# Reading an antibody interface on an HxlR-type protein

The surface this antibody Fv covers has two parts: a protruding loop rich in proline and serine, and a neighbouring patch studded with arginines. Both belong to the target, an HTH hxlR-type domain-containing protein from the Terrabacteria group.

Target sequence: MPYQDGKFGCPVDVGLSMISGKWKPRIIYELLQQTRRFGELHRLIPEVSRHVLTTQLRELEESDIVSRTVYPSSPPKVEYALTEFGKRIAPILEQMIELGEHYIAKQNQGERNE

Starting binder: VH: EVQLVQSGAEVKKPGSSVKVSCKASGGNFSKGTSSWVRQAPGQGLEWMGVINLSNGATNYAQKFQGRVTITADESTSTAYMELSSLRSEDTAVYYCARQYYDESEELKSYWGQGTLVTVSS VL: NFMLTQPHSVSESPGKTVTISCTRSSGSITSKDVQWYQQRPGSAPTTVIYENDHRPSGVPDRFSGSIDSSSNSASLTISGLKTEDEADYYCQSLDDSGVIDVFGGGTKLTVL

Co-folded model of the target and the binder:
């Protein structure tokens, strides 16, 4: 599909912009496991502030990675899930994890040999 | 900010119906839910039902199924609860509540002042 | 179809800490979020805890909520009790369908 004008350099920049940041990969990972309520996500990522988590989720919604569904109850039940587009991030995250583990192993081997 | 004002107290005979109104001011009326809870004298809170303000879907407690109807009128920003076939045990204060999550995922919860409905012969 | 059971009353002195329990009779307390409401005499209820442990803006940090899966219960804890905390307290959760509210029977807190 043709790239839209000057807002993005190449397609890898688009991909990085959608998942970059301290929290977005962690949020996507938890939503790969199952649909989750906001409070559940926050308990799974206790380091993040509620405000920052909200901001990250809004950005992921805007990127069509996450969907937010509101169910009629009192109080309303709000659930977050990955979209079909968002689920395509899983293999990317798996490869990033493998790369990180390999680097950590190299660092530990280097420390032992020195 | 949202304020909920309910219709005034009513005295009803057994077998009749009552319709309590709950008018909202401020905020976006079409988001979140409007629910109804009653409290008999000296008793706890009892949930009656809820309406989704965006699409009109309702859910009712089993105890009231068939006797309660909850509606909303966006043009007047008013929710209604109608309870039919009244009995003396329906004597209670009836509360409306409006609940929604704001843009920061904070729950906003507003309650009306309550409406006393007395069912007596 | 379950019940949320609360003690009928609790009392404690100003400055002390009280815990109000809310035990679910069947199914897991962790399956749906628990809310806590405060109702002062003659007033409508207000929310003091939602989503198990989150305080709305304006609720003092001496109010806290917790879940204990081993006892299948939720708890509201109020530390540094003040006379203004004298009220009825209700827990609430959703049934397994996620659309029907279940209220606990309520707990009268007396601050002496």
């Amino acid at each position: 599909m043709p790239y839209q004008d000057g807002k993005f350099g190449c397609p890898v920049d688009v991909g990085l912009s959608m998942i970059s940041g301290k929290w977005k990969p962690r949020i996507i990972y938890e939503l790969l496991q199952q649909t989750r309520r906001f409070g559940e996500l926050h308990r799974l990522i206790p380091e993040v502030s509620r405000h920052v988590l909200t901001t990250q989720l809004r950005e992921l919604e805007e990127s069509d990675i996450v969907s937010r569904t509101v169910y009629p109850s009192s109080p309303p039940k709000v659930e977050y899930a990955l979209t079909e587009f968002g689920k395509r991030i899983a293999p990317i995250l798996e490869q990033m994890i493998e790369l990180g583990e390999h680097y950590i192993a190299k660092q530990n081997q280097g420390e032992r040999n020195e | 900010e949202v304020q909920l004002v309910q219709s005034g107290a009513e005295v009803k005979k057994p077998g009749s119906s009552v319709k309590v109104s709950c008018k909202a001011s401020g905020g976006n009326f079409s988001k979140g839910t409007s629910s109804w809870v009653r409290q008999a004298p000296g008793q706890g809170l009892e949930w009656m039902g809820v309406i989704n303000l965006s699409n009109g879907a309702t859910n009712y407690a089993q105890k009231f199924q068939g006797r309660v109807t909850i509606t909303a009128d966006e043009s007047t920003s008013t929710a209604y609860m109608e309870l039919s076939s009244l009995r003396s045990e329906d004597t209670a204060v009836y509360y409306c509540a409006r609940q929604y999550y704001d843009e920061s995922e904070e729950l906003k919860s507003y309650w009306g002042q309550g409406t006393l409905v007395t069912v007596s012969s | 179809n379950f019940m949320l059971t609360q003690p009928h009353s609790v009392s404690e002195s100003p400055g002390k800490t009280v815990t109000i329990s809310c035990t679910r009779s069947s199914g897991s307390i962790t399956s749906k979020d628990v809310q806590w409401y405060q109702q002062r005499p003659g007033s409508a209820p207000t929310t003091v805890i939602y989503e198990n442990d989150h305080r709305p803006s304006g609720v003092p940090d001496r109010f806290s909520g917790s879940i204990d899966s081993s006892s299948n219960s939720a708890s509201l804890t109020i530390s540094g009790l003040k006379t203004e905390d004298e009220a009825d307290y209700y827990c609430q959760s959703l049934d397994d369908s996620g659309v029907i509210d279940v209220f606990g029977g309520g707990t009268k807190l007396t601050v002496l």

None of these binders has been made or tested, so every structure and binding outcome is computed. Binder residues are marked HC (heavy chain) or LC (light chain), and unmarked residues belong to the target. Numbering runs sequentially along each chain and follows no antibody scheme.

## Round 1

We begin with glutamine in place of LC Lys32, which has no steady contact, and tyrosine in place of LC Gly98, which grazes Ser73 and Lys77. Where does this variant land relative to the start?

Result: Above it in predicted binding, so it becomes the running best.

LC Tyr98 lies against Lys77 and hydrogen-bonds to it, while LC Gln32 only brushes Arg37 and Lys77. The new contact may help, as may removing a positive charge near two basic residues.

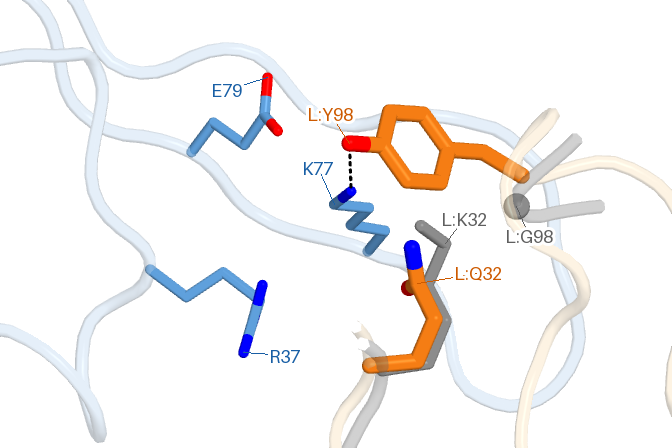
LC Tyr98 and LC Gln32 with Arg37, Lys77 and Glu79, showing old side chains in gray, new ones in orange and target residues in blue. These views use one predicted model apiece and draw its polar contacts as dashes; the description keeps to bonds found in a majority of the models.

## Round 2

Next come leucine in place of HC Asn52, which rests on Pro72, and serine in place of LC Asp101, which rests on Ser74. Could these mutations weaken the interaction?

Result: Unlikely; they are predicted to strengthen it, and both carry forward.

HC Leu52 spans Val70, Tyr71 and Pro72. LC Ser101 hydrogen-bonds to the Ser74 backbone, and HC Trp47 gains a bond to Ser74 as HC Gln99 loses one. Wider nonpolar contact and one less charge against the loop are both plausible reasons.

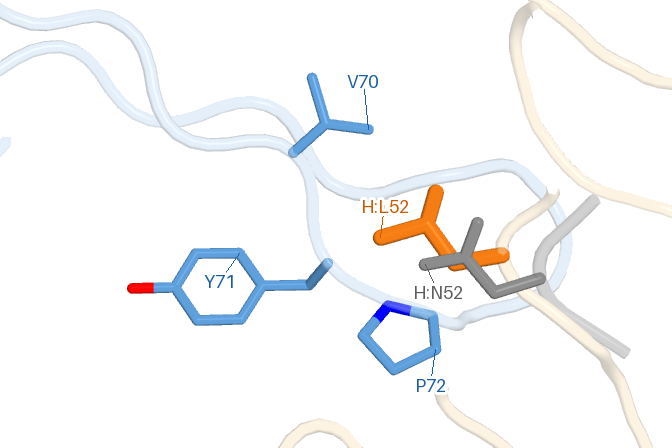
Leucine in place of HC Asn52, with Val70, Tyr71 and Pro72.

## Round 3

Consider tyrosine in place of HC Glu103, which skims Thr54 and Arg58, and leucine in place of LC Asp33, which forms salt bridges with Arg37 and Arg43. True or false: the variant binds less well than the running best?

Result: False; it is predicted to bind about as well, and the running best stands.

LC Leu33 still touches Arg37 but forfeits both bridges. HC Tyr103 leans on Arg58 and makes a backbone hydrogen bond with it, perhaps compensating.

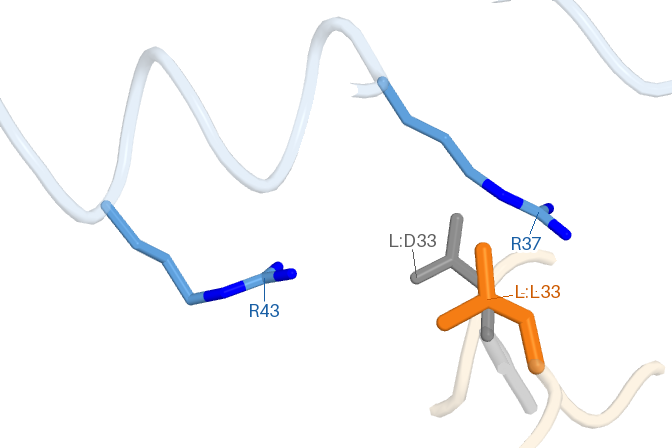
Leucine in place of LC Asp33, with Arg37 and Arg43.

## Round 4

Now take leucine in place of HC Val50, aspartate in place of HC Leu52 and proline in place of LC Asn52. The old HC pair covers Val70 through Ser73, while the asparagine hardly reaches Arg43. Does binding improve?

Result: No, predicted binding is on a par, and nothing is kept.

HC Leu50 shifts to Ser73 and Ser74, and HC Asp52 touches only Pro72. New backbone hydrogen bonds, from LC Thr30 to Arg37 and LC Glu51 to Arg43, may offset the lost packing.

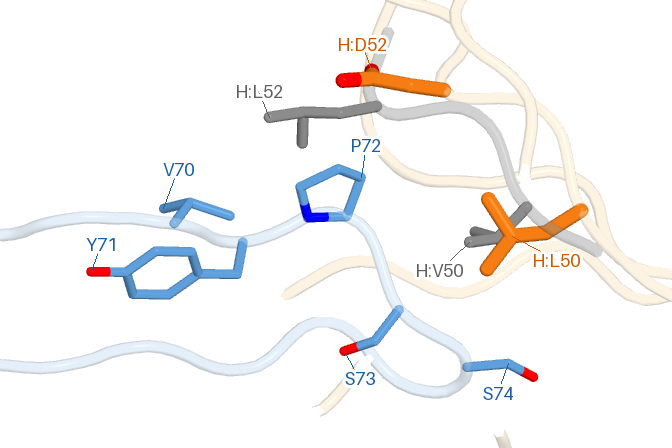
Leucine in place of HC Val50 and aspartate in place of HC Leu52, with Val70 through Ser74.

## Round 5

Here we have alanine in place of HC Tyr100, aspartate in place of HC Ser104 and arginine in place of LC Ser31. The originals merely graze Pro76, Thr54 and Arg37, respectively. Would you label this gain, loss or neutral?

Result: Neutral, by prediction; the running best stays.

LC Arg31 makes a backbone hydrogen bond to Arg37, and the other two remain marginal. These side chains probably contribute little.

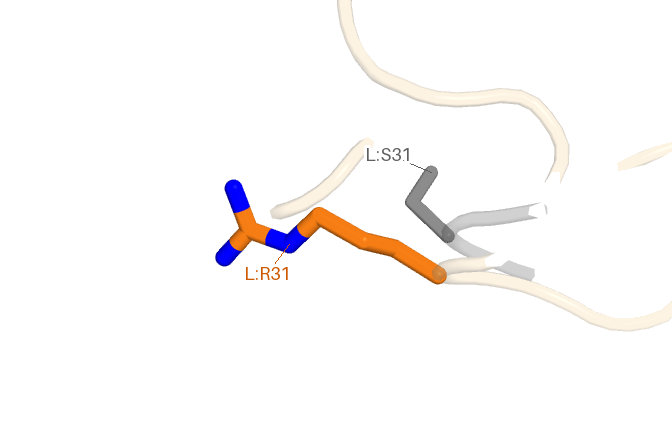
Arginine in place of LC Ser31, with no target residue near enough to draw.

## Round 6

This round has asparagine in place of HC Val50, serine in place of HC Glu105 and tyrosine in place of LC Gln92. The valine touches Pro72 and Ser73, and the glutamine bonds to the Ser74 backbone. The glutamate bridges Arg58 and Arg68, hydrogen-bonds to Tyr80 and contacts Phe38, Arg50 and Thr54. What happens to binding?

Result: It is predicted to deteriorate, so the mutations are dropped.

HC Ser105 loses both salt bridges and the Tyr80 bond, a likely cause, though not an isolated one. HC Asn50 and LC Tyr92 both hydrogen-bond to the loop, but HC Trp47 loses Ser74.

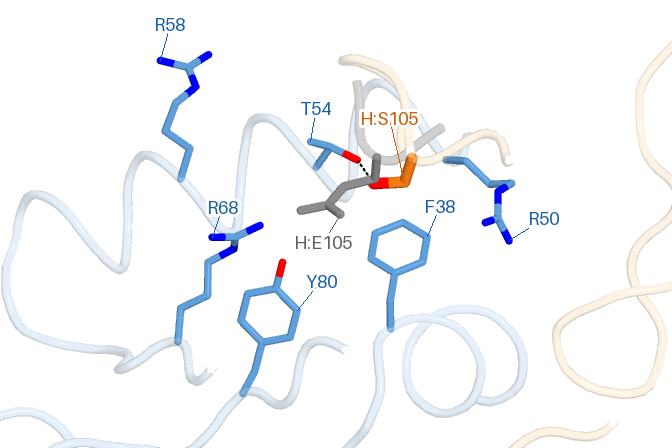
Serine in place of HC Glu105, with Phe38, Arg58, Arg68 and Tyr80.

## Round 7

Try methionine in place of HC Leu52, which covers Val70 through Pro72, and tyrosine in place of HC Gln99, which meets Pro75. Where does this variant land relative to the running best?

Result: On par in predicted binding; neither mutation is kept.

HC Met52 loses Tyr71, while HC Tyr99 spreads across Ser74, Pro75 and Pro76. The two effects may cancel.

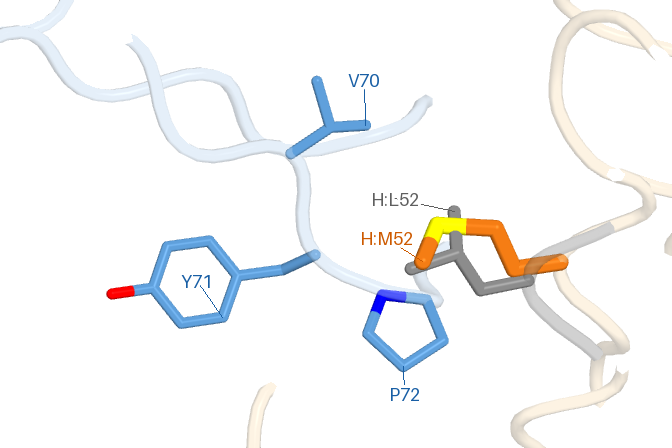
Methionine in place of HC Leu52, with Val70, Tyr71 and Pro72.

## Round 8

Take glutamate in place of LC Gln32, aspartate in place of LC Asn52 and arginine in place of LC His54. The first two originals only brush basic residues, whereas the histidine lies against Arg50 and hydrogen-bonds to it. Could this weaken the interaction?

Result: Unlikely; it is expected to stay similar, and the running best holds.

LC Glu32 pairs with Lys77 and LC Asp52 with Arg43. However, LC Arg54 brings like charge beside Arg50, and the bridges from LC Asp33 to Arg43 and LC Glu51 to Arg50 disappear. The electrostatic changes seem to balance.

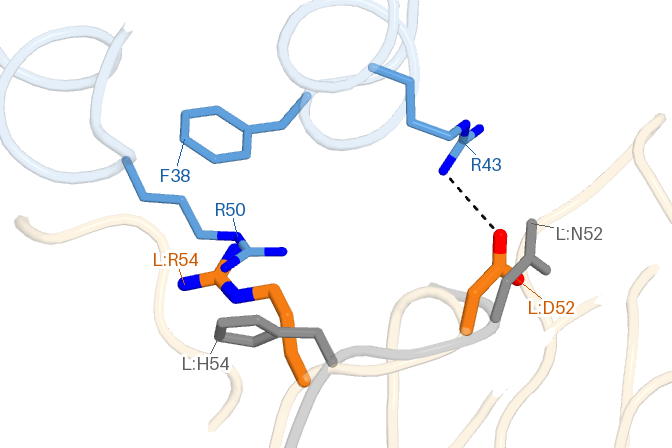
Arginine in place of LC His54 and aspartate in place of LC Asn52, with Phe38, Arg43 and Arg50.

## Round 9

Now consider phenylalanine in place of HC Tyr101, isoleucine in place of HC Glu103 and tryptophan in place of HC Leu107. The tyrosine sits on Pro76 and Val78, the glutamate skims Thr54 and Arg58, and the leucine meets Pro75. True or false: this variant binds less well?

Result: True, according to the prediction, and it is set aside.

HC Phe101 keeps only glancing contacts, HC Ile103 makes a backbone bond to Arg58, and HC Trp107 stays on Pro75. Looser packing by the phenylalanine or the tryptophan's bulk could be responsible.

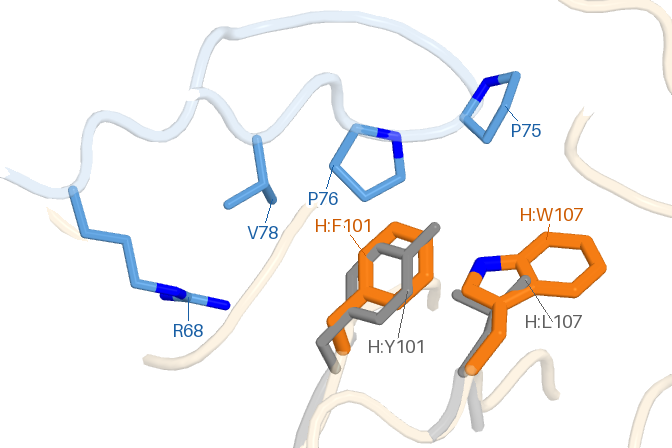
Phenylalanine in place of HC Tyr101 and tryptophan in place of HC Leu107, with Arg68, Pro75, Pro76 and Val78.

## Round 10

We turn to isoleucine in place of HC Leu52, which spans Val70 through Pro72, and phenylalanine in place of HC Gln99, which touches Pro75. Is binding improved over the running best?

Result: No, predicted binding declines, and both are discarded.

HC Ile52 reaches only Pro72, HC Phe99 covers Pro75 and Pro76, and HC Val50 slips from Pro72 and Ser73 to Ser74. The loop may fit less snugly, but round 4 tolerates similar losses, so contacts do not fully explain this.

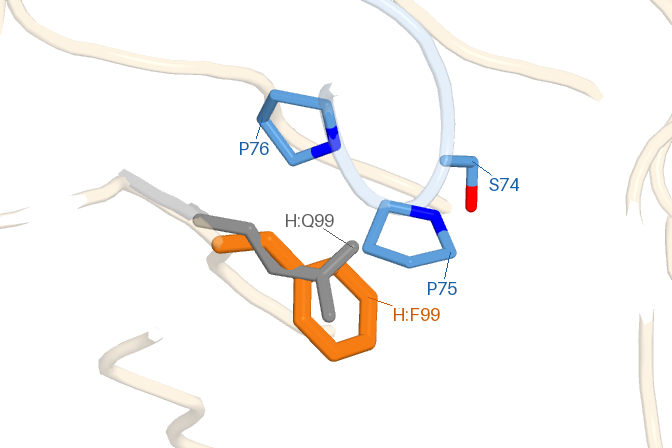
Phenylalanine in place of HC Gln99, with Ser74, Pro75 and Pro76.

## Round 11

Next are methionine in place of HC Ala57, which touches Pro72, and valine in place of LC His54, which hydrogen-bonds to Arg50. Gain, loss or neutral?

Result: Neutral in computed binding; the running best is unchanged.

Each new residue lies against the same partner as before. The hydrogen bond to Arg50 is gone, suggesting it is dispensable here.

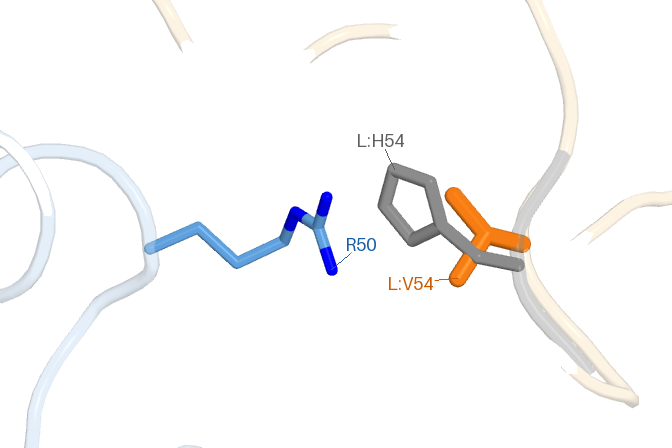
Valine in place of LC His54, with Arg50.

## Round 12

Picture methionine in place of HC Tyr101, and glutamate in place of both LC Asp33 and LC His54. The tyrosine covers Pro76 and Val78, the aspartate bridges Arg37 and Arg43, and the histidine bonds to Arg50. What happens to binding?

Result: It is predicted to stay level, and nothing carries forward.

HC Met101 keeps only Val78 and LC Glu33 only Arg37. In possible compensation, LC Glu54 forms a salt bridge with Arg50 and HC Gln99 picks up Pro76.

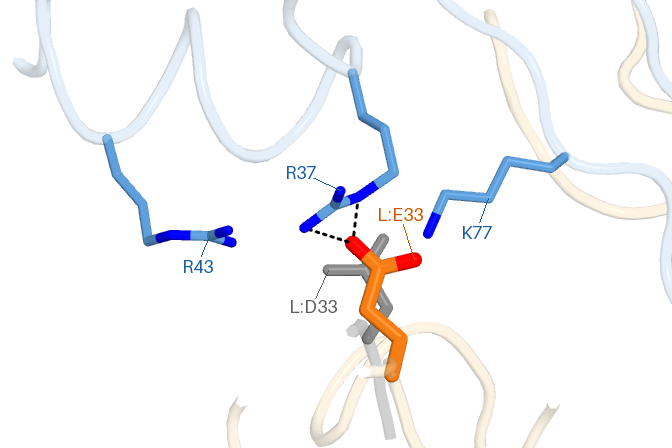
Glutamate in place of LC Asp33, with Arg37, Arg43 and Lys77.

## Round 13

Here aspartate stands in place of both HC Glu105, the partner of Arg58, Arg68 and Tyr80, and LC Asn52, which hardly reaches Arg43. Where does this variant land?

Result: On par in predicted binding, so the running best remains.

HC Asp105 preserves both salt bridges and the Tyr80 bond. Set beside round 6, this suggests that charge matters more than length. LC Asp52 gains a bridge to Arg43 as LC Asp33 loses one, apparently an even trade.

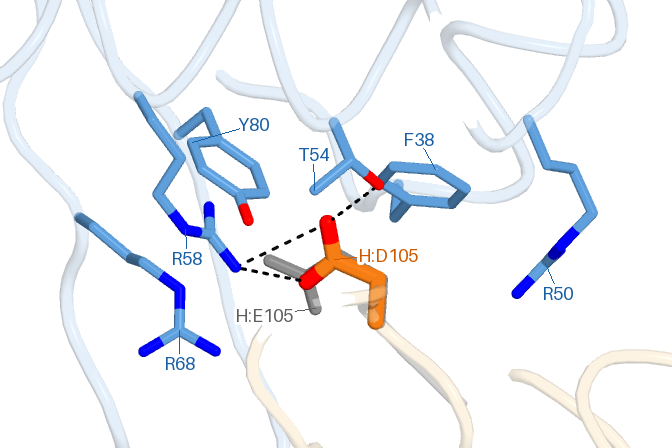
Aspartate in place of HC Glu105, with Thr54, Arg58, Arg68 and Tyr80.

## Round 14

Consider valine in place of HC Thr33, glutamine in place of LC His54 and glycine in place of LC Tyr98. The threonine touches Pro76 and hydrogen-bonds to the Ser73 backbone, the histidine bonds to Arg50, and the tyrosine to Lys77. Could these mutations weaken the interaction?

Result: Unlikely; they are predicted to strengthen it, giving a new running best.

HC Val33 keeps Pro76 but loses the hydrogen bond, and LC Gln54 retains the Arg50 contacts. LC Gly98 scarcely touches the target, though LC Ser97 gains a backbone bond to Lys77. These contacts do not clearly explain the gain.

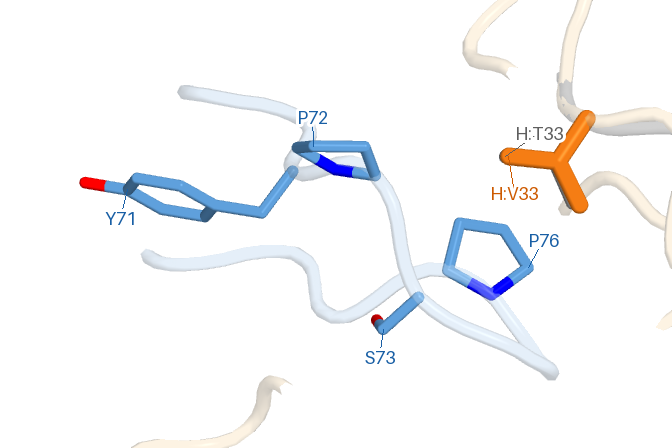
Valine in place of HC Thr33, with Tyr71, Pro72, Ser73 and Pro76.

## What this target wants

The round 14 variant is the overall best, with a confidently modelled interface and predicted binding far better than the start's. It differs from the start by HC Val33, HC Leu52, LC Gln32, LC Gln54 and LC Ser101.

Final binder: VH: EVQLVQSGAEVKKPGSSVKVSCKASGGNFSKGVSSWVRQAPGQGLEWMGVILLSNGATNYAQKFQGRVTITADESTSTAYMELSSLRSEDTAVYYCARQYYDESEELKSYWGQGTLVTVSS VL: NFMLTQPHSVSESPGKTVTISCTRSSGSITSQDVQWYQQRPGSAPTTVIYENDQRPSGVPDRFSGSIDSSSNSASLTISGLKTEDEADYYCQSLDDSGVISVFGGGTKLTVL

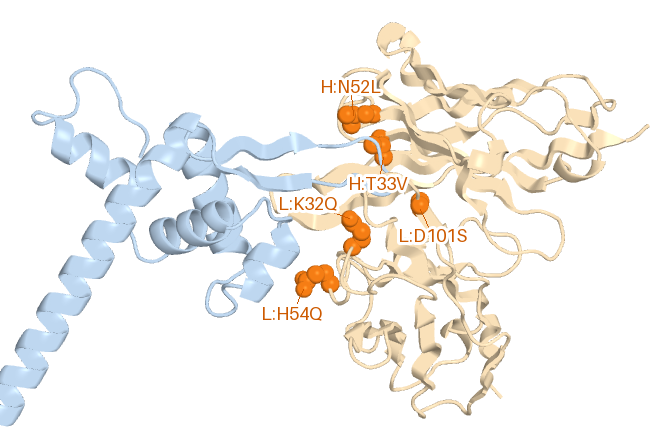
The whole final complex, with the target pale blue, the binder pale orange and side chains that differ from the start as orange spheres.

Because the mutations come in groups, lessons about single positions are inferences. Along Val70 to Val78, the predictions favor packing from HC Val33, HC Val50, HC Leu52, HC Tyr101 and HC Leu107. Around Ser74 they favor neutral hydrogen-bond partners: HC Ser35, HC Trp47, LC Gln92 and LC Ser101.

On the basic patch, they favor an acid of either length at HC position 105, facing Arg58 and Arg68. LC Asp33 and LC Glu51 pair with other arginines, but variants with further acids show no predicted gain, and LC position 54 accepts varied side chains.

The predictions argue against combinations that remove the acid at HC position 105, pair HC Phe101 with HC Ile103 and HC Trp107, or put HC Ile52 together with HC Phe99.